Reading a nanobody interface with an SRF-like protein

A tyrosine projected from a helix of the target, an SRF-like protein from Agaricomycotina, and the starting nanobody gathered its CDR2 loop around that ring. CDR3 ran along a target strand.

Target sequence: MGRRKIEIQPIQHDRNRSVTFLKRKNGLFKKAYELGVLCSADVAVIVFGHNHKLYEYCSTDINALLTRQREVCRACPVHCRLSLTQLIVQWRS

Starting nanobody: EVQLVESGGGLVRAGGSLRLSCAASLRTSDDDFITMGWFRQDPGKEREFVAAILEFHGSPSYPDSVKGRFTISKDNARNAVYLQMNNLKPEDTAVYYCAVSDSYSPGSRRYDYWGQGTQVTVSS

Folding the sequences together gives this model.
């Protein structure tokens, strides 16, 4: 394969889209794991896939991490611009 | 879809050892999981987390109650997971379940597929 530019756009073929999603999701979770271990970071990744199926990876208890995220936003509102309503909408899409 | 079959349960005296095995079979090539785990359950109680291992690097996780006594391991070629249980105590008596998930969070009981369980009994 010669050099090519990777084009990031919606995949139209249903089967190809599903196969790509699983491969990319697992690769993303692997990178999240590596980031957490190598750099001593707490990492959460949340993915809603086809038919609203939830996939998640978290290096610690995800509820504790989400509580910590909300507390950082509460302590510094300028730092965290997303409202809870915006996060809920993102969750449900 | 994944089918899980546990084996290796039985009766053992306190202080003894037992090795559980769980064989996983994939129904389609599209079934991917990243976590394999073991849980246990006494009658009338909720399932208790025992051990989990990530597919990526074989990194195990344990609660304090079994840490240092139990070891989870996997065989990627056979798509199988094992639980080595050493220095068994009567309180380890339970039905042990194998489970797999396409997600991971420490201590989570949200697993997609479960086996039928194998009995472990530890006598005084």
């Amino acid at each position: 394969m010669g050099r090519r530019k990777i084009e990031i756009q919606p995949i139209q073929h249903d089967r190809n889209r599903s196969v790509t999603f699983l491969k990319r999701k697992n690769g993303l979770f692997k990178k999240a794991y590596e980031l957490g271990v190598l750099c001593s970071a707490d990492v959460a990744v949340i993915v809603f896939g086809h038919n609203h199926k939830l996939y998640e990876y978290c290096s610690t208890d995800i509820n504790a991490l989400l509580t910590r995220q909300r507390e950082v936003c509460r302590a510094c509102p300028v730092h965290c611009r997303l409202s809870l309503t915006q996060l809920i909408v993102q969750w449900r899409s | 879809e994944v089918q899980l079959v546990e084996s290796g349960g039985g009766l053992v005296r306190a202080g003894g050892s037992l090795r559980l095995s769980c064989a996983a079979s994939l129904r389609t090539s599209d079934d991917d999981f990243i976590t394999m785990g073991w849980f246990r359950q006494d009658p009338g109680k909720e399932r208790e987390f025992v051990a989990a291992i990530l597919e990526f690097h074989g990194s195990p996780s344990y609660p304090d109650s079994v840490k240092g006594r139990f070891t989870i391991s996997k065989d990627n070629a056979r798509n199988a997971v094992y639980l080595q249980m050493n220095n068994l105590k009567p309180e380890d008596t339970a039905v042990y379940y194998c489970a797999v998930s396409d997600s991971y969070s420490p201590g989570s009981r949200r697993y997609d597929y479960w086996g039928q369980g194998t009995q472990v009994t530890v006598s005084s």

All structures and binding effects here were computed, and would need confirming by experiment. Numbering runs sequentially along each chain, without an antibody scheme. Changed residues always belong to the binder, and each variant was built on and compared with the incumbent, the best design up to then.

With Asp102→Met in CDR3, the target was predicted to be engaged better than by the starting design. Aspartate had formed a salt bridge with target Lys53. Methionine gave that up but kept the backbone hydrogen bond to target Lys25 and the contact with target Tyr55, whose ring probably suited an uncharged neighbour. This variant became the incumbent.

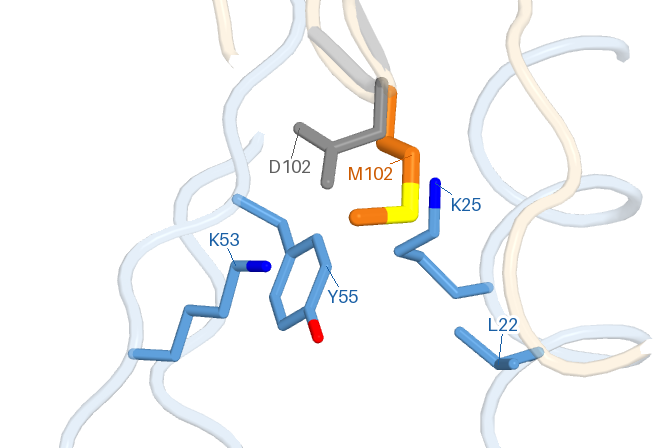
Asp102→Met near target Lys25, Lys53 and Tyr55, with the old side chain gray, the new one orange and target residues blue. Each close-up shows one of several predicted models, with close polar atoms joined by dashes; the text goes by what most predictions agree on, which may be fewer bonds.

Phe56→Tyr with Ser59→Gly, both in CDR2, lowered predicted affinity sharply. Phe56 had rested against target Phe29, Lys30 and Tyr33, while binder Ser59 had no stable partner. The variant could not be placed reliably on the target, so contacts offered no explanation.

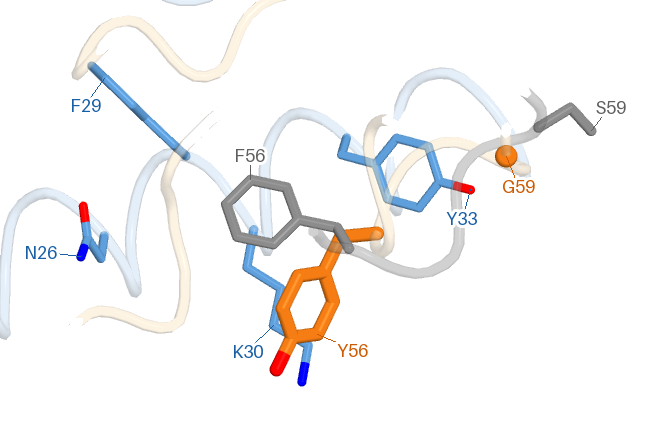
Phe56→Tyr and Ser59→Gly, laid onto the earlier pose, near target Phe29, Lys30 and Tyr33.

For Tyr104→Phe in CDR3, computed affinity was lower than the incumbent's. Either ring lay against target Tyr57 while its backbone paired with target Glu56 and Cys58. Elsewhere, binder Ser105 gained contact with target Ile62 and binder Asp32 lost its hydrogen bond to target Asn26, but nothing local explained the decline.

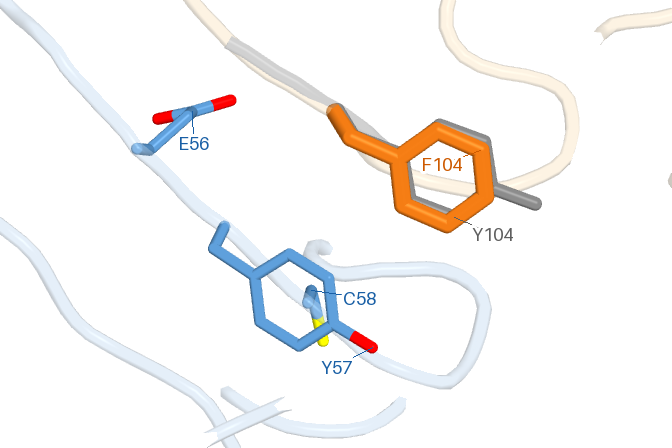
Tyr104→Phe beside target Glu56, Tyr57 and Cys58.

With Phe56→Tyr and Tyr104→Phe together, the modelled engagement was far worse. Both positions had held rings against the target, and with no trustworthy pose their new contacts could not be read.

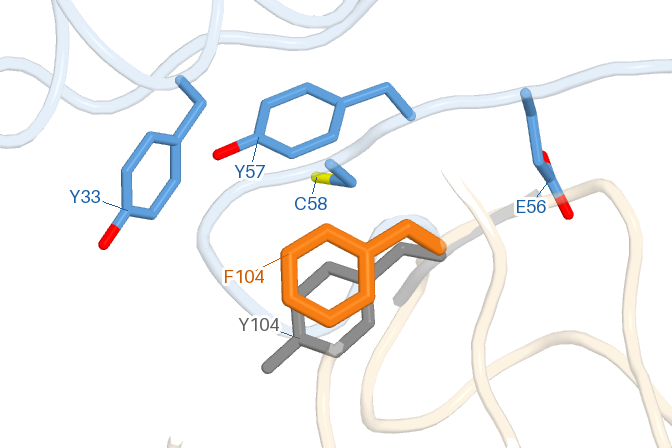
Tyr104→Phe with target Tyr33, Glu56, Tyr57 and Cys58.

Met102→Leu with Pro106→Lys, both in CDR3, reduced expected affinity. Leucine kept methionine's contacts. Proline had sat against target Ser59 and Thr60, whereas lysine left Ser59 and added a backbone hydrogen bond to Thr60. Losing proline's rigidity may have mattered, though the changes were not separated.

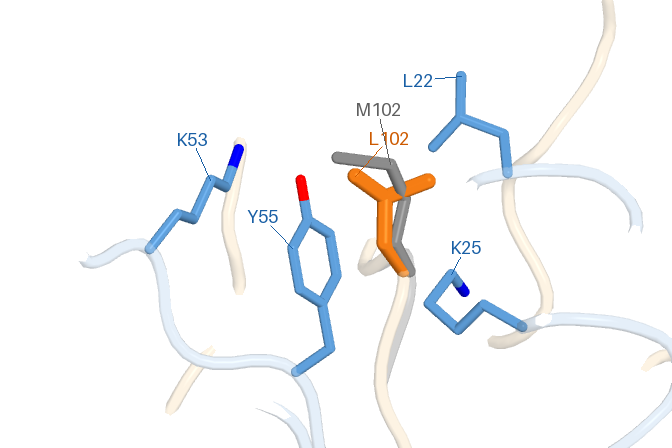
Met102→Leu near target Lys25, Lys53 and Tyr55.

For His57→Tyr in CDR2 with Met102→Tyr, predicted affinity was higher. Histidine had made a backbone hydrogen bond to target Tyr33; its replacement lay across target Lys30, Tyr33 and Glu34 and hydrogen-bonded to Glu34. Binder Tyr102 kept the old contacts and also reached target Lys53. Broader coverage by either ring could have helped, and both were carried forward.

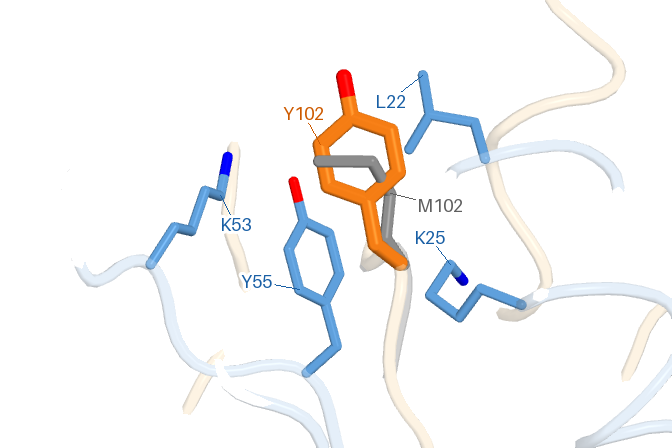
Met102→Tyr near target Lys25, Lys53 and Tyr55.

With Tyr104→Phe and Gly107→Ser in CDR3, the target was expected to be held less well. Phenylalanine preserved the strand contacts, and neither residue at 107 touched the target consistently, leaving the loss unexplained.

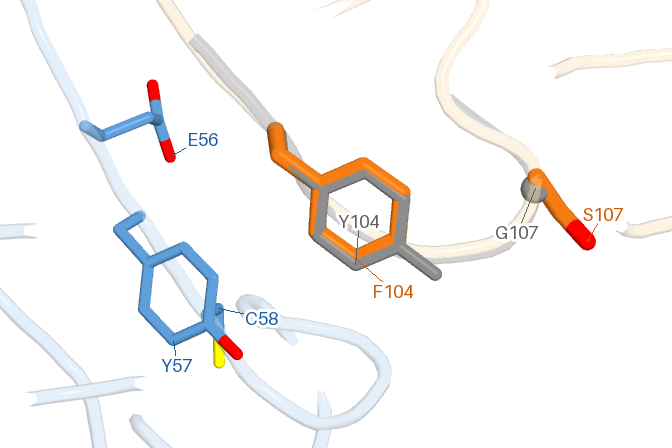
Tyr104→Phe and Gly107→Ser near target Glu56, Tyr57 and Cys58.

Leu54→Phe in CDR2 with Tyr104→Glu cut computed affinity greatly. Phenylalanine lost leucine's contact with target Tyr33. Glutamate kept the backbone pairing but no longer covered target Tyr57, and it put a negative charge near target Glu56. Binder Tyr57 also slipped off the helix toward target Ser59, so both patches appeared disturbed.

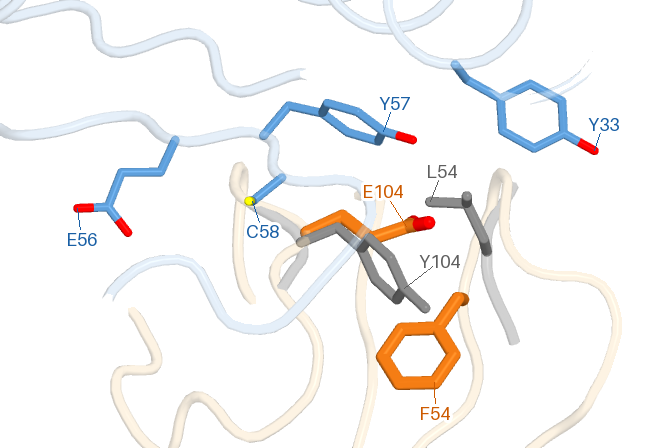
Leu54→Phe and Tyr104→Glu with target Tyr33, Glu56, Tyr57 and Cys58.

For Pro106→Asn alone, modelled affinity was lower. Like lysine earlier, asparagine gained a backbone hydrogen bond to target Thr60 and lost touch with target Ser59. Proline's fit and stiffness seemed worth more than the added bond.

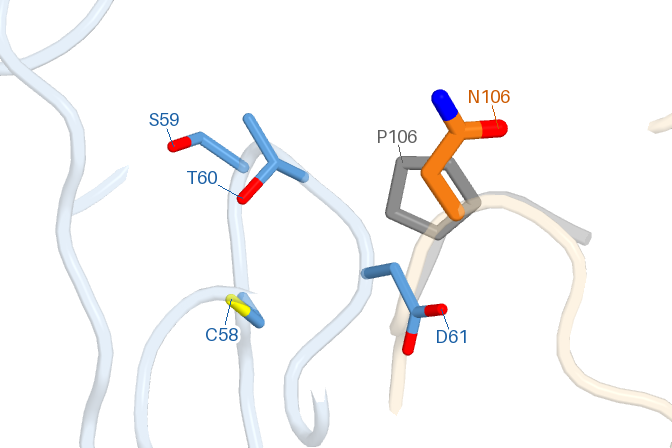
Pro106→Asn beside target Ser59, Thr60 and Asp61.

With Tyr57→Trp in the binder, predicted engagement was far worse. Tryptophan still covered target Lys30, Tyr33 and Glu34, but the hydrogen bond to Glu34 disappeared, as did the one from binder Ser105 to the backbone of target Thr60. Tyrosine's hydroxyl probably supplied something that a larger ring could not.

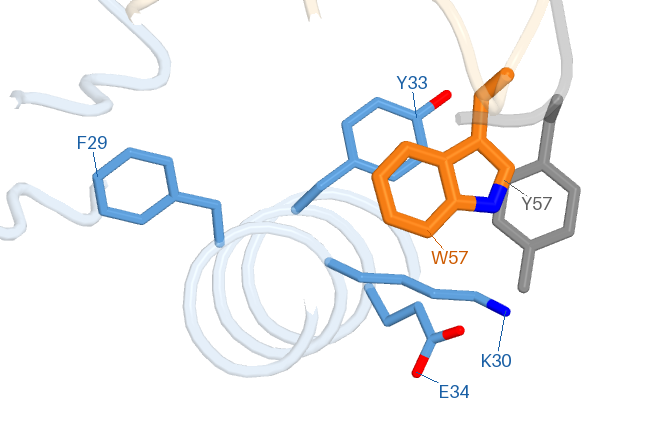
Tyr57→Trp against target Lys30, Tyr33 and Glu34.

Asp32→Phe in CDR1 with Ser103→Asp in CDR3 lowered expected affinity. Phenylalanine kept a backbone hydrogen bond to target Asn26 and reached target Leu22 and Lys23. Aspartate retained serine's contacts with target Glu56 and added target Tyr55, while binder Ser105 lost its bond to the backbone of target Ile62. Repulsion from Glu56 was one plausible, unisolated cause.

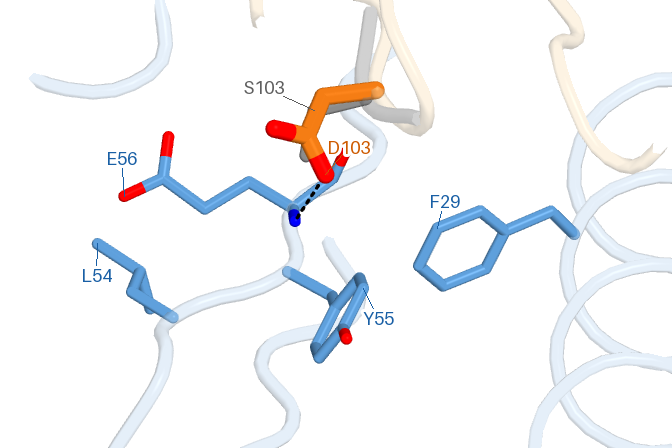
Ser103→Asp near target Leu54, Tyr55 and Glu56.

For Tyr104→Ala, computed affinity was much lower. The backbone pairing survived and alanine still touched target Tyr57, but binder Ser105 lost its hydrogen bonds to the backbone of target Thr60 and Ile62. A full ring at 104 probably both buried surface and steadied the adjoining loop.

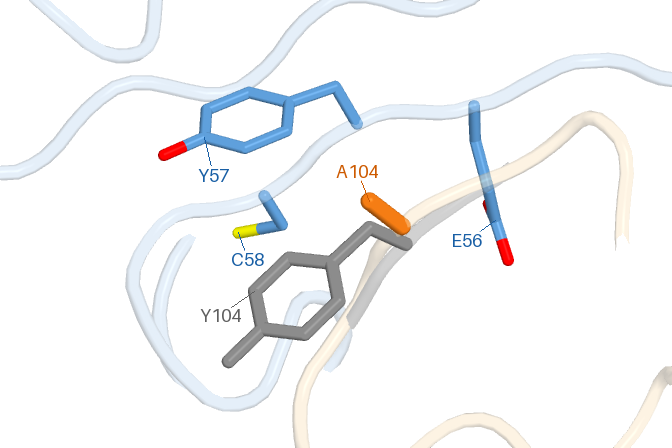
Tyr104→Ala beside target Glu56, Tyr57 and Cys58.

With Thr28→Ile in CDR1 and Phe56→Tyr, the target was predicted to be engaged better. Position 28 made no lasting contact before or after, and Tyr56 kept target Lys30 but left Phe29 and Tyr33. CDR1 made new contacts, however: binder Phe33 met target Asn26 and Phe29, and the backbone of binder Asp30 bonded to target Lys30. This may have outweighed losses that included the salt bridge from binder Arg110 to target Glu56. Both changes were kept, though neither could be credited alone, and Tyr56 had fared poorly in other company.

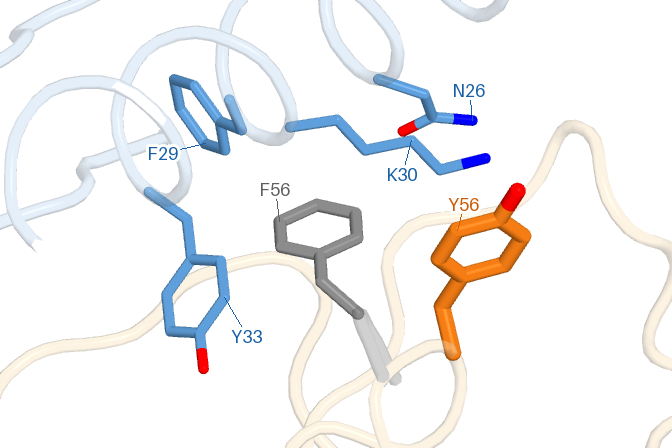
Phe56→Tyr near target Asn26, Phe29, Lys30 and Tyr33.

Tyr102→Met with Arg110→Leu in CDR3 left modelled affinity about unchanged. Methionine matched tyrosine's contacts with target Lys25 and Tyr55. Leucine lost arginine's hydrogen bond to the backbone of target Leu54 but lay against that residue and target Glu56, perhaps an even trade. The incumbent stayed.

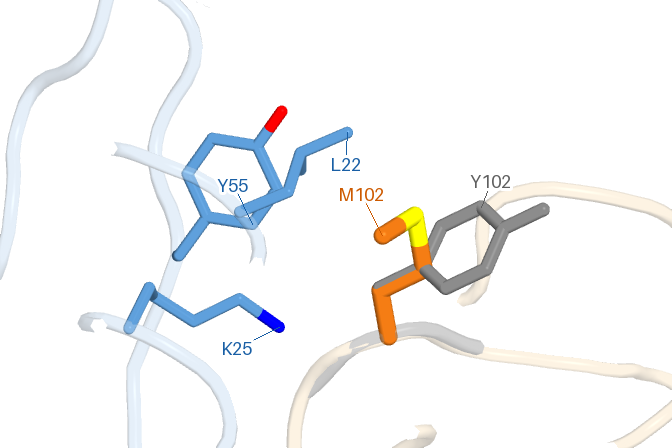
Tyr102→Met near target Leu22, Lys25 and Tyr55.

For Asp31→Tyr with Asp32→Leu in CDR1, expected affinity was lower. The aspartates had made backbone hydrogen bonds to target Asn26 and Lys30, respectively. Tyrosine instead leaned on target Lys23, and leucine only grazed Asn26 and Lys30. Losing those bonds, and negative charge beside a lysine-rich helix, probably hurt.

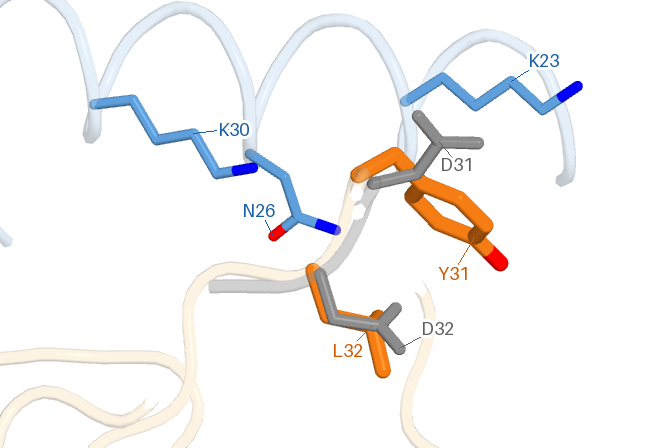
Asp31→Tyr and Asp32→Leu near target Lys23, Asn26 and Lys30.

With Tyr104→Phe on this incumbent, the target was predicted to be engaged about equally well. Contacts with target Glu56, Tyr57 and Cys58 were again preserved. The earlier penalty thus seemed to depend on the surrounding design, and the change was not adopted.

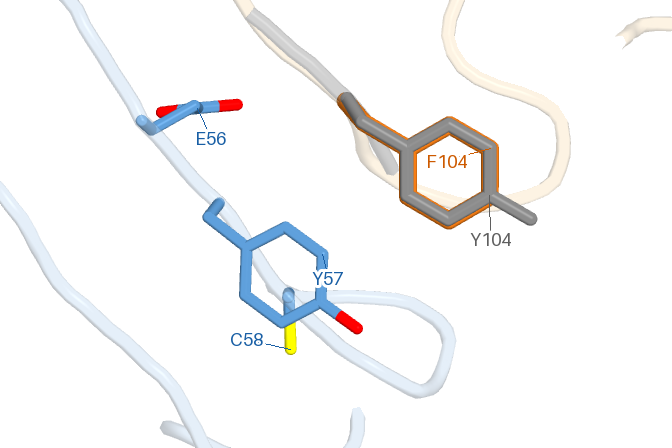
Tyr104→Phe against target Glu56, Tyr57 and Cys58.

Leu54→Ile with Tyr102→Met kept computed affinity roughly level. Isoleucine touched target Tyr33 as leucine had, methionine added target Leu22 to the existing contacts, and binder Arg110 regained its salt bridge to target Glu56. These conservative hydrophobic swaps appeared tolerated, but did not displace the incumbent.

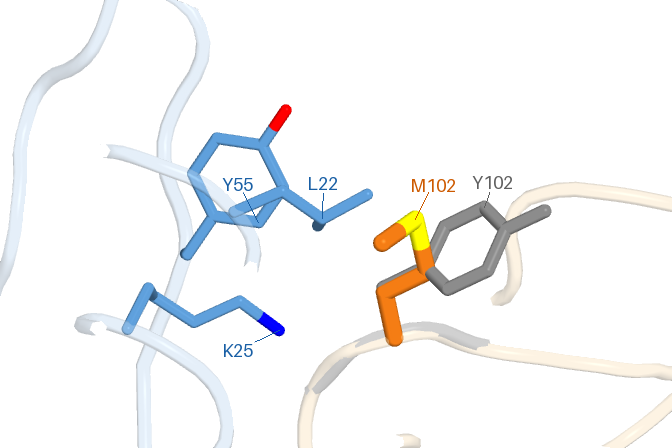
Tyr102→Met beside target Leu22, Lys25 and Tyr55.

The best design overall carried Thr28→Ile, Phe56→Tyr, His57→Tyr and Asp102→Tyr. It was predicted to bind far better than the start, with moderate confidence in its interface.

Final nanobody: EVQLVESGGGLVRAGGSLRLSCAASLRISDDDFITMGWFRQDPGKEREFVAAILEYYGSPSYPDSVKGRFTISKDNARNAVYLQMNNLKPEDTAVYYCAVSYSYSPGSRRYDYWGQGTQVTVSS

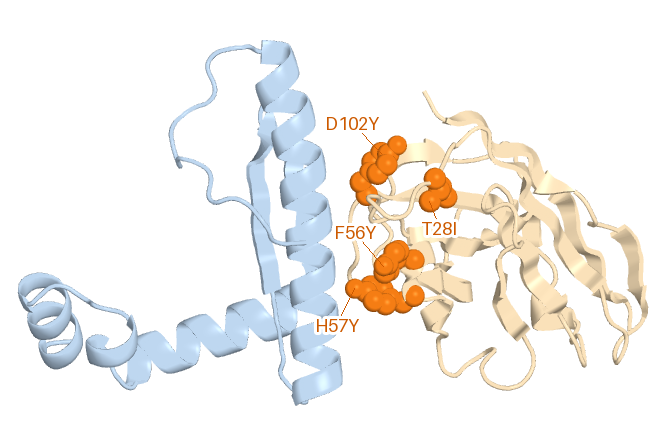
The final complex, with the target pale blue, the binder pale orange and side chains that differ from the start as orange spheres.

Along the target's strand, the predictions favored backbone pairing with Glu56 and Cys58, supported by an aromatic ring at binder 104 against target Tyr57. They favored tyrosine or methionine over aspartate at binder 102, next to target Tyr55, and proline at binder 106, against target Ser59 and Thr60. On the helix, they favored tyrosine at binder 57, spanning target Lys30, Tyr33 and Glu34 and bonding to the glutamate, with leucine or isoleucine at binder 54. The CDR1 aspartates and binder Phe33 completed the contact around target Asn26, Phe29 and Lys30.

The clearest changes to avoid were alanine at binder 104, tryptophan at 57 and asparagine at 106. Acidic residues at 103 or 104, phenylalanine at 54 and bulky replacements for Asp31 and Asp32 were also disfavored, although only as members of paired changes.